Study questions on a nanobody for a bacterial UPF0033 domain-containing protein

The target is a bacterial UPF0033 domain-containing protein.

Target sequence, numbered from 1 along the chain: MVKPGSFKLEDRSYCVDLRGWMCPYPKYMLDPIFEKLPAGGGQVTILVDCPSASTDVPDAARKKGYAVRDVSWINDGEWQIVIDY

Starting nanobody, also numbered from 1 straight along the chain: EVQLVESGGGLVQPGGSLRLSCAASGRTSILYLMGWFRQAPGQEREFVALISRDGRIIDYSDSAKGRFTISRDNAKNTVYLQMNSLKPEDTGVYFCAAGSAEDLGYRYWGQGTQVTVSS

Predicted starting complex, target first:
């Protein structure tokens, strides 16, 4: 079941869409996002649309001990952040 | 679904104080972050303050720090913004916003309450 703002891409791979969230909200959503992910590891892709989130979200994930695999520009004003959990 | 209703706005002189309230109703157990944004005429909406459900995360914009205090009453599902030492540049519509942890990033906004600081 897919809800607004998040969906499963494939087995143990998820996308969380935080576009439309004004900074600084995206970086503070990491803890509840990771708490809801299934145990055993996987990957989560986070979409953001504010410039400070494109650096703040990767920084916050690294502080939690997660690996940041990619930070990509996907559109004017939009970023994709890929995190291994 | 979640509904957010702001209150407490009004007209106040420079140096005065106001206390804004944001009452949440509906599926409030899913809410994690709540906070305040404001928008002056002709300006983009800007961050003011936020607080997490357990109160461990609190953040303020530079313009709010030292003058505004955000707090939360979980029994009433209400977030407050105490605004002191108000200035004309604080004038605008103040919006309550909330984010959900259970839906992995869903967001909610209130309709806004007007704050006017003028002599």
């Amino acid at each position: 079941m897919v809800k607004p703002g998040s969906f499963k891409l494939e087995d143990r791979s998820y996308c969380v869409d935080l576009r439309g969230w004004m900074c600084p909200y995206p970086k503070y959503m990491l803890d509840p996002i990771f708490e809801k992910l299934p145990a055993g590891g996987g990957q989560v892709t986070i979409l953001v649309d504010c410039p400070s989130a494109s650096t703040d979200v990767p920084d916050a994930a690294r502080k939690k001990g997660y690996a940041v695999r990619d930070v990509s520009w996907i559109n004017d004003g939009e970023w994709q952040i890929v995190i291994d959990y | 679904e979640v509904q957010l209703v702001e209150s407490g706005g009004g007209l106040v002189q420079p140096g005065g104080s106001l206390r804004l309230s944001c009452a949440a109703s509906g599926r409030t157990s899913i809410l994690y972050l709540m906070g305040w944004f404001r928008q002056a005429p002709g300006q983009e909406r800007e961050f003011v303050a936020l607080i997490s459900r357990d109160g461990r995360i609190i953040d303020y914009s530079d313009s709010a720090k030292g003058r505004f205090t955000i707090s939360r009453d979980n029994a009433k599902n209400t977030v407050y913004l105490q605004m002191n030492s108000l200035k004309p540049e604080d004038t605008g519509v103040y919006f309550c916003a909330a984010g959900s942890a259970e839906d992995l990033g869903y967001r909610y906004w209130g309709q806004g309450t007007q704050v006017t600081v003028s002599s």

Every structure and every binding effect described here is computed; none has been measured.

1. Round 1 takes the starting design as the working design and makes one mutation in CDR2, Asp59 to Ile. Does it help or hurt? Prediction: the mutant is inferior by the score, so Asp59 stays. In the working design, Asp59 hydrogen-bonds to the target's Tyr28 and packs against it. With Ile59 the model settles on no trustworthy arrangement, so its new contacts cannot be read. A likely reason is that isoleucine's side chain is nonpolar and cannot replace that hydrogen bond.

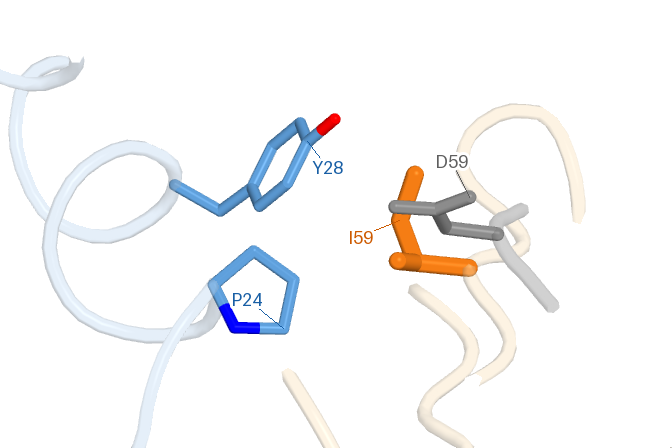
Asp59 to Ile, with the old side chain in gray, the new one in orange and the target's Pro24 and Tyr28 in blue. In every panel, a dashed line is a polar contact in that particular model; the text goes by what most predictions agree on, which may be fewer bonds.

2. Round 2 changes two CDR3 residues together, Glu102 to Met and Tyr106 to Arg. Where does the pair land? Prediction: it is level with the working design by the score, and neither mutation is kept. Both positions sit at the edge of the contact. Glu102 only grazes the target's Lys36, and Met102 does the same. Tyr106 lightly touches the target's Pro4 and Trp21, while Arg106 keeps only the light touch on Trp21. With so little contact at stake, a small effect is unsurprising, though the pair cannot show what each mutation does alone.

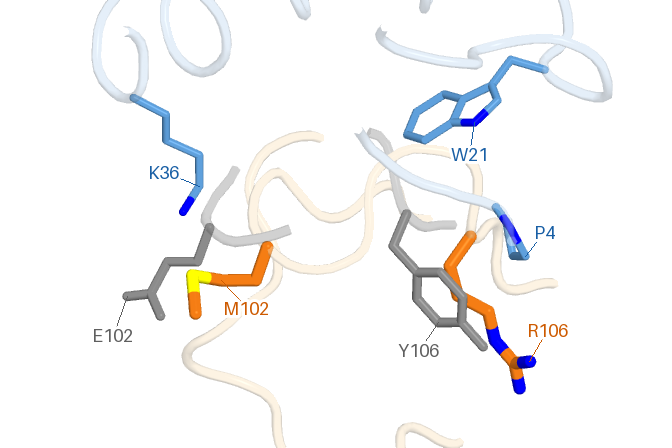
Glu102 to Met and Tyr106 to Arg, shown with the target's Pro4, Trp21 and Lys36.

3. Round 3 stays in CDR3 with Arg107 to Leu. Is losing the positive charge a cost or a gain? Prediction: the mutant is far superior by the score and becomes the working design. Arg107 packs against the target's Trp21; Leu107 still does, and also reaches the target's Tyr25. Elsewhere, the binder's Glu102 now forms a salt bridge with the target's Lys36. The gain probably reflects a nonpolar side chain suiting two aromatic neighbors better than a charged one.

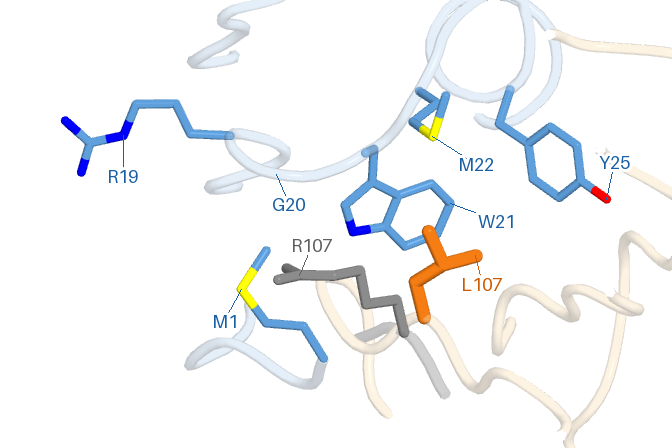
Arg107 to Leu, shown with the target's Met1, Arg19, Gly20, Trp21, Met22 and Tyr25.

4. Round 4 returns to CDR2, now with Asp59 to Gly. Can the smallest residue serve here? Prediction: no, it is far inferior by the score, and Asp59 remains. The aspartate's hydrogen bond to the target's Tyr28 and its packing there both disappear, and Gly59 holds no lasting contact with the target. Glycine has no side chain to do either job, which probably explains the loss.

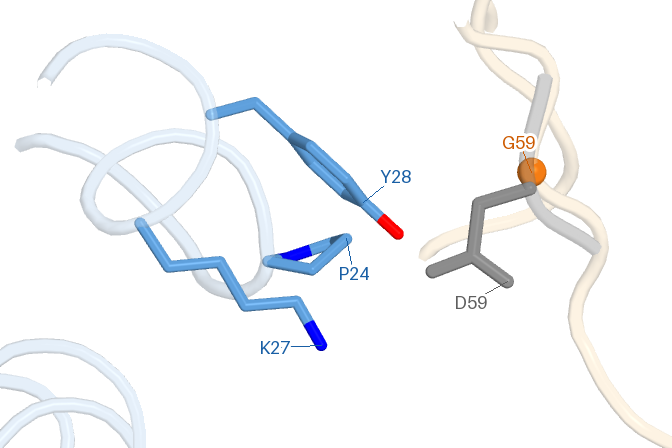
Asp59 to Gly, shown with the target's Pro24, Lys27 and Tyr28.

5. Round 5 alters two glycines at once: Gly35 to Trp in CDR1 and Gly105 to Ala in CDR3. How does the double mutant compare? Prediction: it is far inferior by the score, and both glycines are retained. Each one's backbone hydrogen-bonds to the target, Gly35 to Tyr25 and Gly105 to Trp21. The mutant yields no reliable placement for either new residue. Added bulk may be the trouble, especially from tryptophan, but the two effects cannot be separated here.

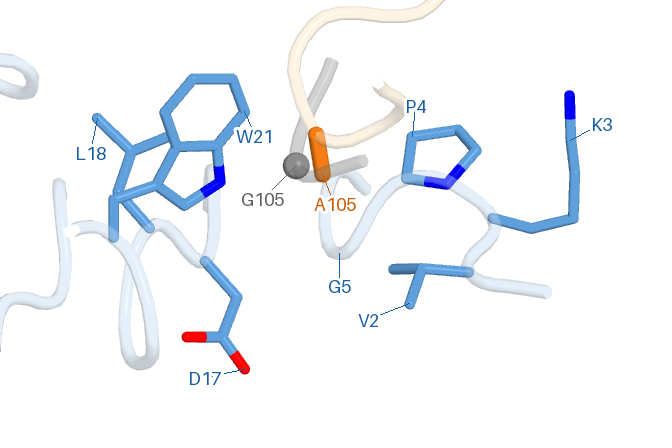
Gly105 to Ala, shown with the target's Val2, Lys3, Pro4, Gly5, Asp17, Leu18 and Trp21.

6. Round 6 pairs Gly35 to Asn in CDR1 with Leu50 to Asp in CDR2. What should we expect? Prediction: the double mutant is far inferior by the score and is set aside. Gly35 makes its backbone hydrogen bond to the target's Tyr25, and Leu50 packs against the target's Pro24, Tyr25 and Tyr28. No dependable pose emerges for Asn35 or Asp50. A negative charge probably suits that largely nonpolar and aromatic patch poorly, but Asn35 may share the blame.

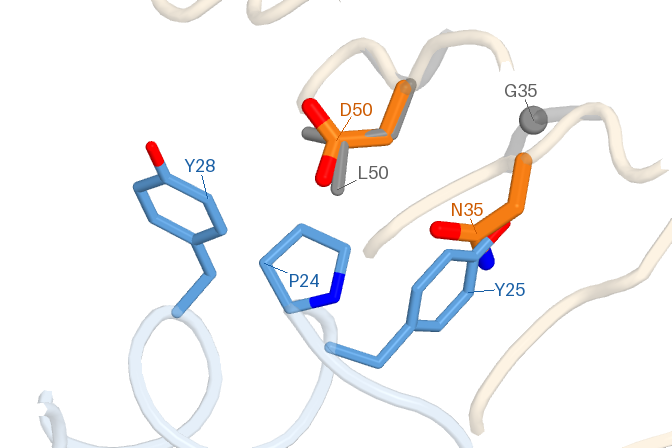
Leu50 to Asp and Gly35 to Asn, laid onto the earlier design's pose, with the target's Pro24, Tyr25 and Tyr28.

7. Round 7 enlarges a CDR1 residue, Leu33 to Trp. Does a bigger nonpolar surface pay off? Prediction: it is far inferior by the score, so Leu33 stays. The leucine packs against the target's Tyr25, Tyr28 and Met29. For Trp33 the model gives no arrangement worth trusting. Since tryptophan is also largely nonpolar, its greater size is the likelier problem.

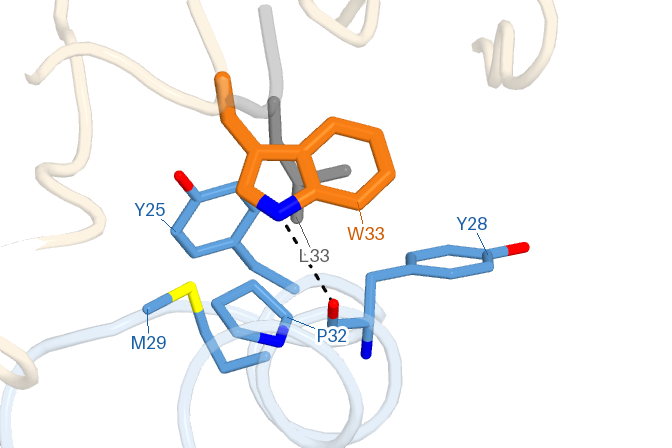
Leu33 to Trp, shown with the target's Tyr25, Tyr28, Met29 and Pro32.

8. Round 8 introduces a negative charge in CDR3, Ser100 to Asp. Is it tolerated? Prediction: it is superior by the score, and Asp100 joins the working design. Yet the contacts hardly change, as serine and aspartate alike only brush the target's Trp21 and Met29. Nothing in the listed contacts accounts for the gain.

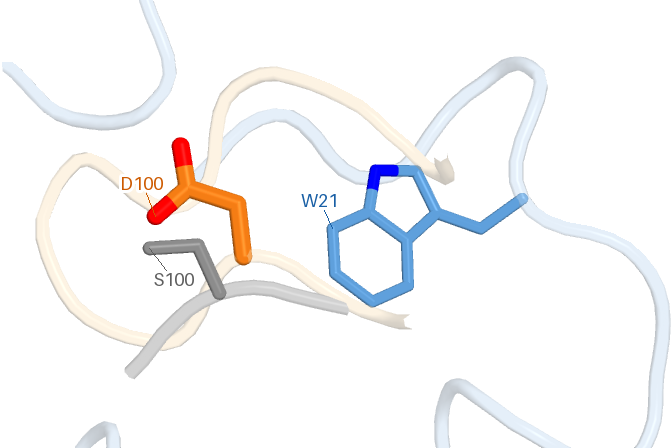
Ser100 to Asp, shown with the target's Trp21.

9. Round 9 tests CDR1 position 35 by itself, with Gly35 to Val. Is a modest side chain acceptable? Prediction: it is far inferior by the score, and Gly35 is kept. The glycine's backbone hydrogen bond to the target's Tyr25 gives way to a slight touch. Around the same tyrosine, the binder's Phe37 and Leu50 lose their packing and Ala97 loses its backbone hydrogen bond, while Leu104 gains packing on the target's Met29. Valine's extra bulk probably disturbs this whole cluster.

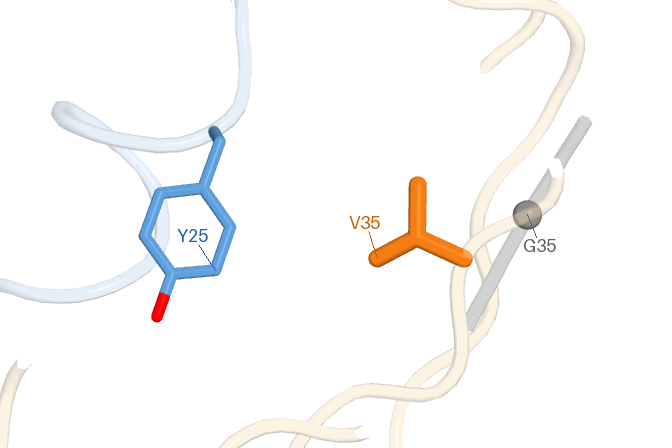
Gly35 to Val, shown with the target's Tyr25.

10. Round 10 repeats Asp59 to Ile in CDR2, now in a working design that carries Leu107 and Asp100. Does the new background rescue it? Prediction: no, it is far inferior by the score, a larger drop than in round 1, and Asp59 stays. The hydrogen bond and packing to the target's Tyr28 are again at risk, and Ile59 again has no pose to rely on. The loss of polarity remains the simplest explanation.

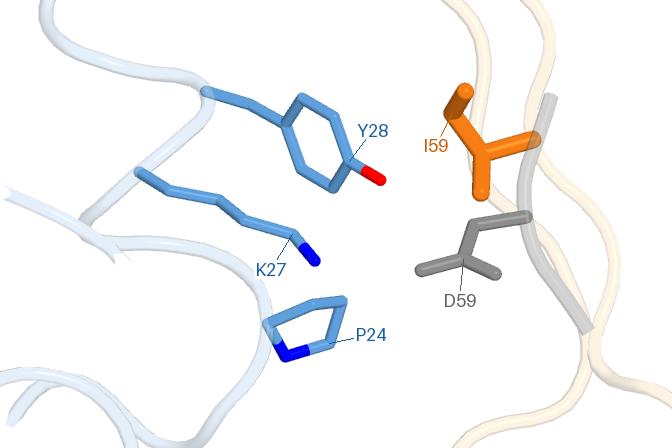
Asp59 to Ile in the later working design, shown with the target's Pro24, Lys27 and Tyr28.

11. Round 11 combines Leu50 to Phe in CDR2 with Gly105 to Trp in CDR3. Do larger aromatic side chains improve the fit? Prediction: the pair is far inferior by the score and is not adopted. Phe50 keeps leucine's packing on the target's Pro24, Tyr25 and Tyr28. Gly105 only lightly touches the target's Lys3, Gly5 and Trp21, whereas Trp105 packs on Gly5, Met29, Pro32 and Ile33 and adds a backbone hydrogen bond to Trp21. Meanwhile Leu33 loses its packing on Met29, and Gly35 loses its backbone hydrogen bond to Tyr25, although Leu33, Ala97 and Ala98 gain contacts with that tyrosine. Perhaps the bulk gains contact only by shifting its neighbors; which mutation is responsible stays open.

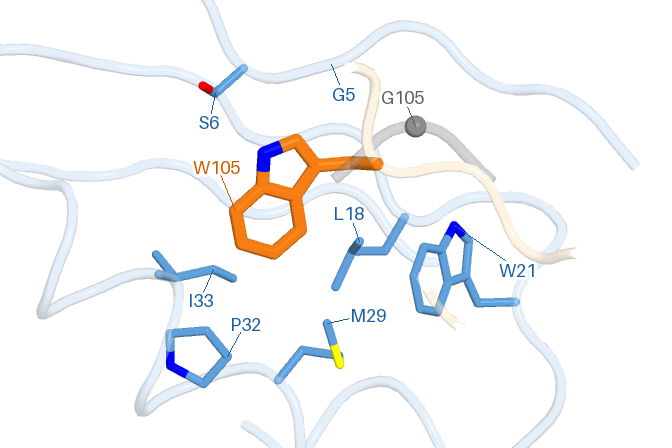
Gly105 to Trp, shown with the target's Gly5, Ser6, Leu18, Trp21, Met29, Pro32 and Ile33.

12. Round 12 makes two CDR3 mutations, Ala101 to Gly and Asp103 to Tyr. Which way does the score move? Prediction: the pair is superior by the score, and both mutations enter the working design. Ala101 packs on the target's Pro32, while Gly101 makes only faint contact with Met29, Pro32 and Lys36. At position 103, aspartate and tyrosine both skim the target's Gly5 and Ser6. These contacts do not explain the improvement, and it cannot be assigned to either mutation.

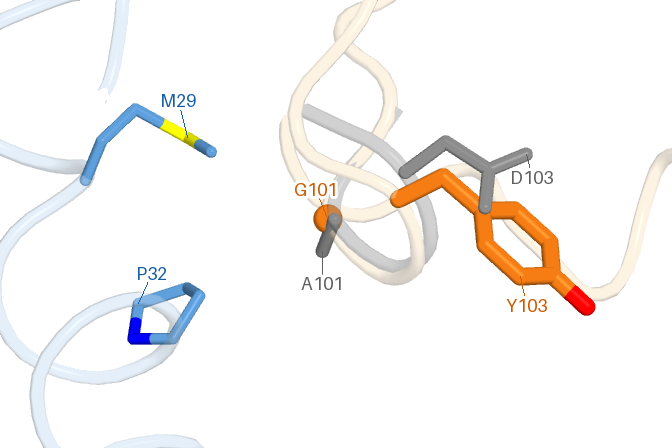
Ala101 to Gly and Asp103 to Tyr, shown with the target's Met29 and Pro32.

13. Round 13 tries Gly35 to Met in CDR1. Might a long, flexible side chain fit where others have not? Prediction: it is far inferior by the score, so Gly35 remains. The backbone hydrogen bond to the target's Tyr25 is once more what is at stake, and Met35 has no credible pose. As with valine, too much side chain is the probable cause.

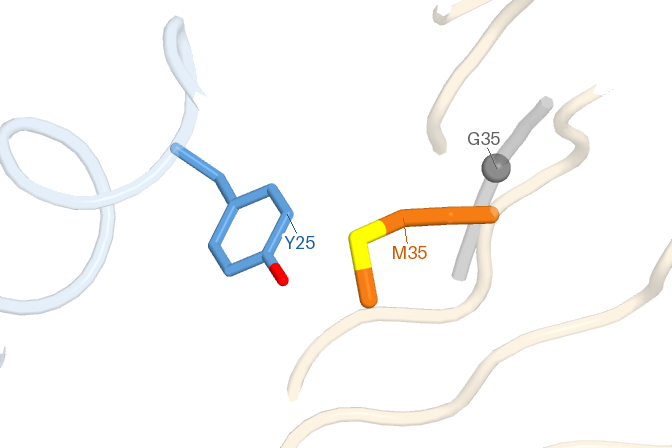
Gly35 to Met, shown with the target's Tyr25.

14. Round 14 swaps one nonpolar CDR3 residue for a larger one, Leu104 to Phe. Does it matter? Prediction: the two are about equal by the score, and Leu104 is kept. Leucine packs on the target's Val16, Ile33 and Lys36. Phenylalanine holds all three and adds Gly5, Met29 and Pro32, while the binder's Tyr32 also gains packing on Met29. Either nonpolar side chain seems to suit this patch, but the extra contacts bring no clear benefit.

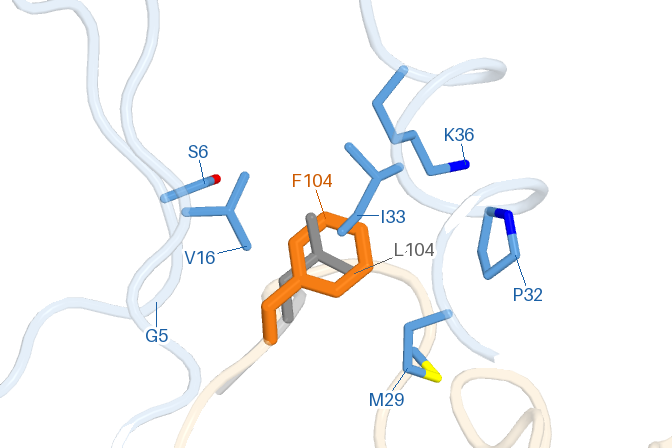
Leu104 to Phe, shown with the target's Gly5, Ser6, Val16, Met29, Pro32, Ile33 and Lys36.

15. Round 15 reverses an earlier step in CDR3, Asp100 to Ser. Does the aspartate still matter? Prediction: the reversal is far inferior by the score, and Asp100 stays. Both residues just graze the target's Trp21 and Met29, and Ala97 even gains packing on Tyr25. The preference for aspartate agrees with round 8, but the contacts still do not reveal its origin.

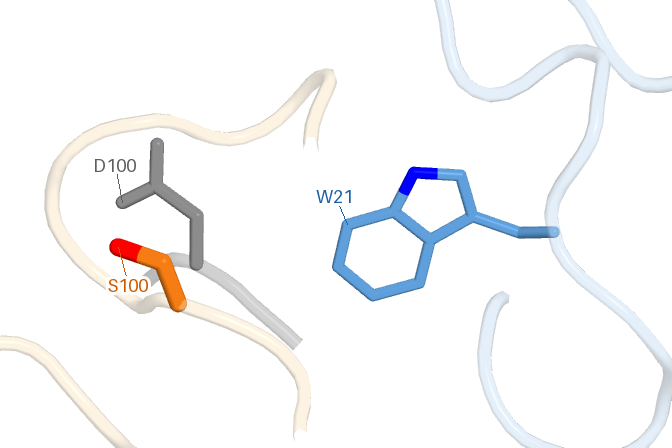
Asp100 to Ser, shown with the target's Trp21.

16. Round 16 joins two CDR3 mutations, Ala97 to Thr and Asp100 to Leu. What happens? Prediction: the double mutant is far inferior by the score and is dropped. Ala97 makes a backbone hydrogen bond to the target's Tyr25, and Asp100 lightly meets Trp21 and Met29. Neither replacement is placed with confidence. Losing the aspartate is a plausible contributor, given round 15, but threonine's share is unknown.

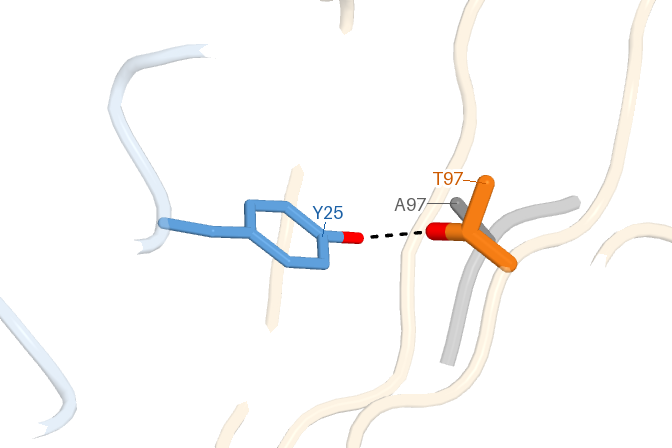
Ala97 to Thr, shown with the target's Tyr25.

17. Round 17 pairs Ile57 to Tyr in CDR2 with Leu104 to Phe in CDR3. Do added contacts raise the score? Prediction: the result is on a par with the working design, so neither mutation is carried forward. Ile57 packs on the target's Tyr28; Tyr57 does too, and adds packing on Asp31 and hydrogen bonds to Asp31 and Lys64. The binder's Arg56 gains a salt bridge with Asp31. Phe104 keeps leucine's contacts and adds Gly5, Ser6, Met29 and Pro32. Why so many new contacts leave the score unmoved is not evident from the model.

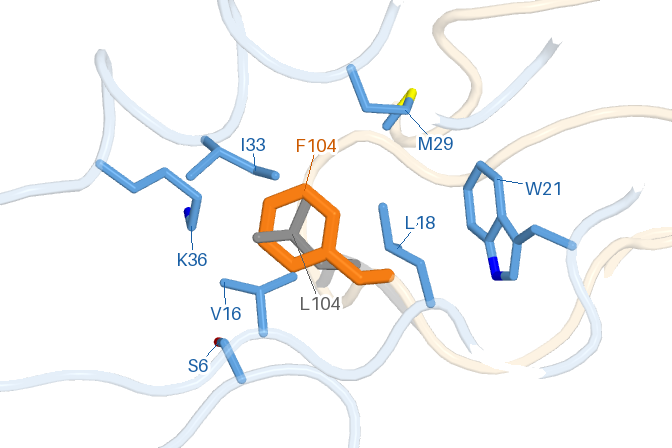
Leu104 to Phe, shown with the target's Ser6, Val16, Leu18, Trp21, Met29, Ile33 and Lys36.

The best design overall is the one set in round 12. It carries Ser100 to Asp, Ala101 to Gly, Asp103 to Tyr and Arg107 to Leu, and is far superior to the starting design by the score.

Best design: EVQLVESGGGLVQPGGSLRLSCAASGRTSILYLMGWFRQAPGQEREFVALISRDGRIIDYSDSAKGRFTISRDNAKNTVYLQMNSLKPEDTGVYFCAAGDGEYLGYLYWGQGTQVTVSS

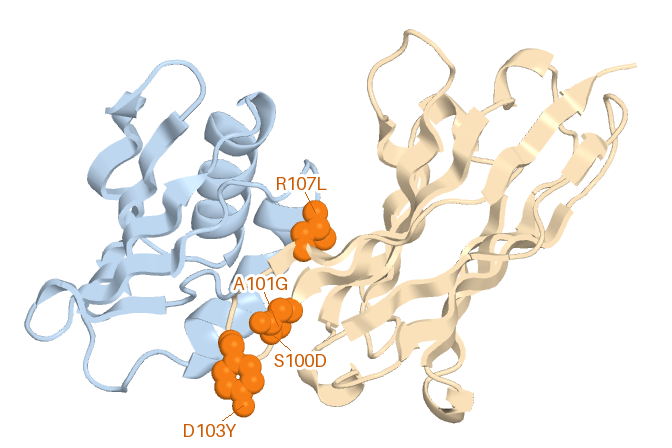
The whole final complex, with the target in pale blue, the binder in pale orange and the side chains that differ from the start as orange spheres.

What does this target want from a binder? The predictions favor a compact, mostly nonpolar surface around the target's Trp21, Tyr25 and Tyr28, with a few well-placed polar contacts. At position 35, keep glycine: all four replacements score far worse, two of them as single mutations. At 59, keep aspartate, since neither isoleucine nor glycine can supply its hydrogen bond to Tyr28. At 33, leucine is favored over the bulkier tryptophan. At 107, nonpolar leucine is strongly favored over arginine beside Trp21 and Tyr25.

At 100, aspartate is favored over serine in both directions of testing, for reasons the contacts do not show. At 104, leucine and phenylalanine serve about equally well. Leu50 and Gly105 are best left alone, though their replacements were tested only in pairs, as was threonine at 97. Glycine at 101 and tyrosine at 103 are favored as a pair only. Above all, avoid bulk at 35 and the loss of the polar group at 59, and do not assume that more contacts mean a better predicted binder.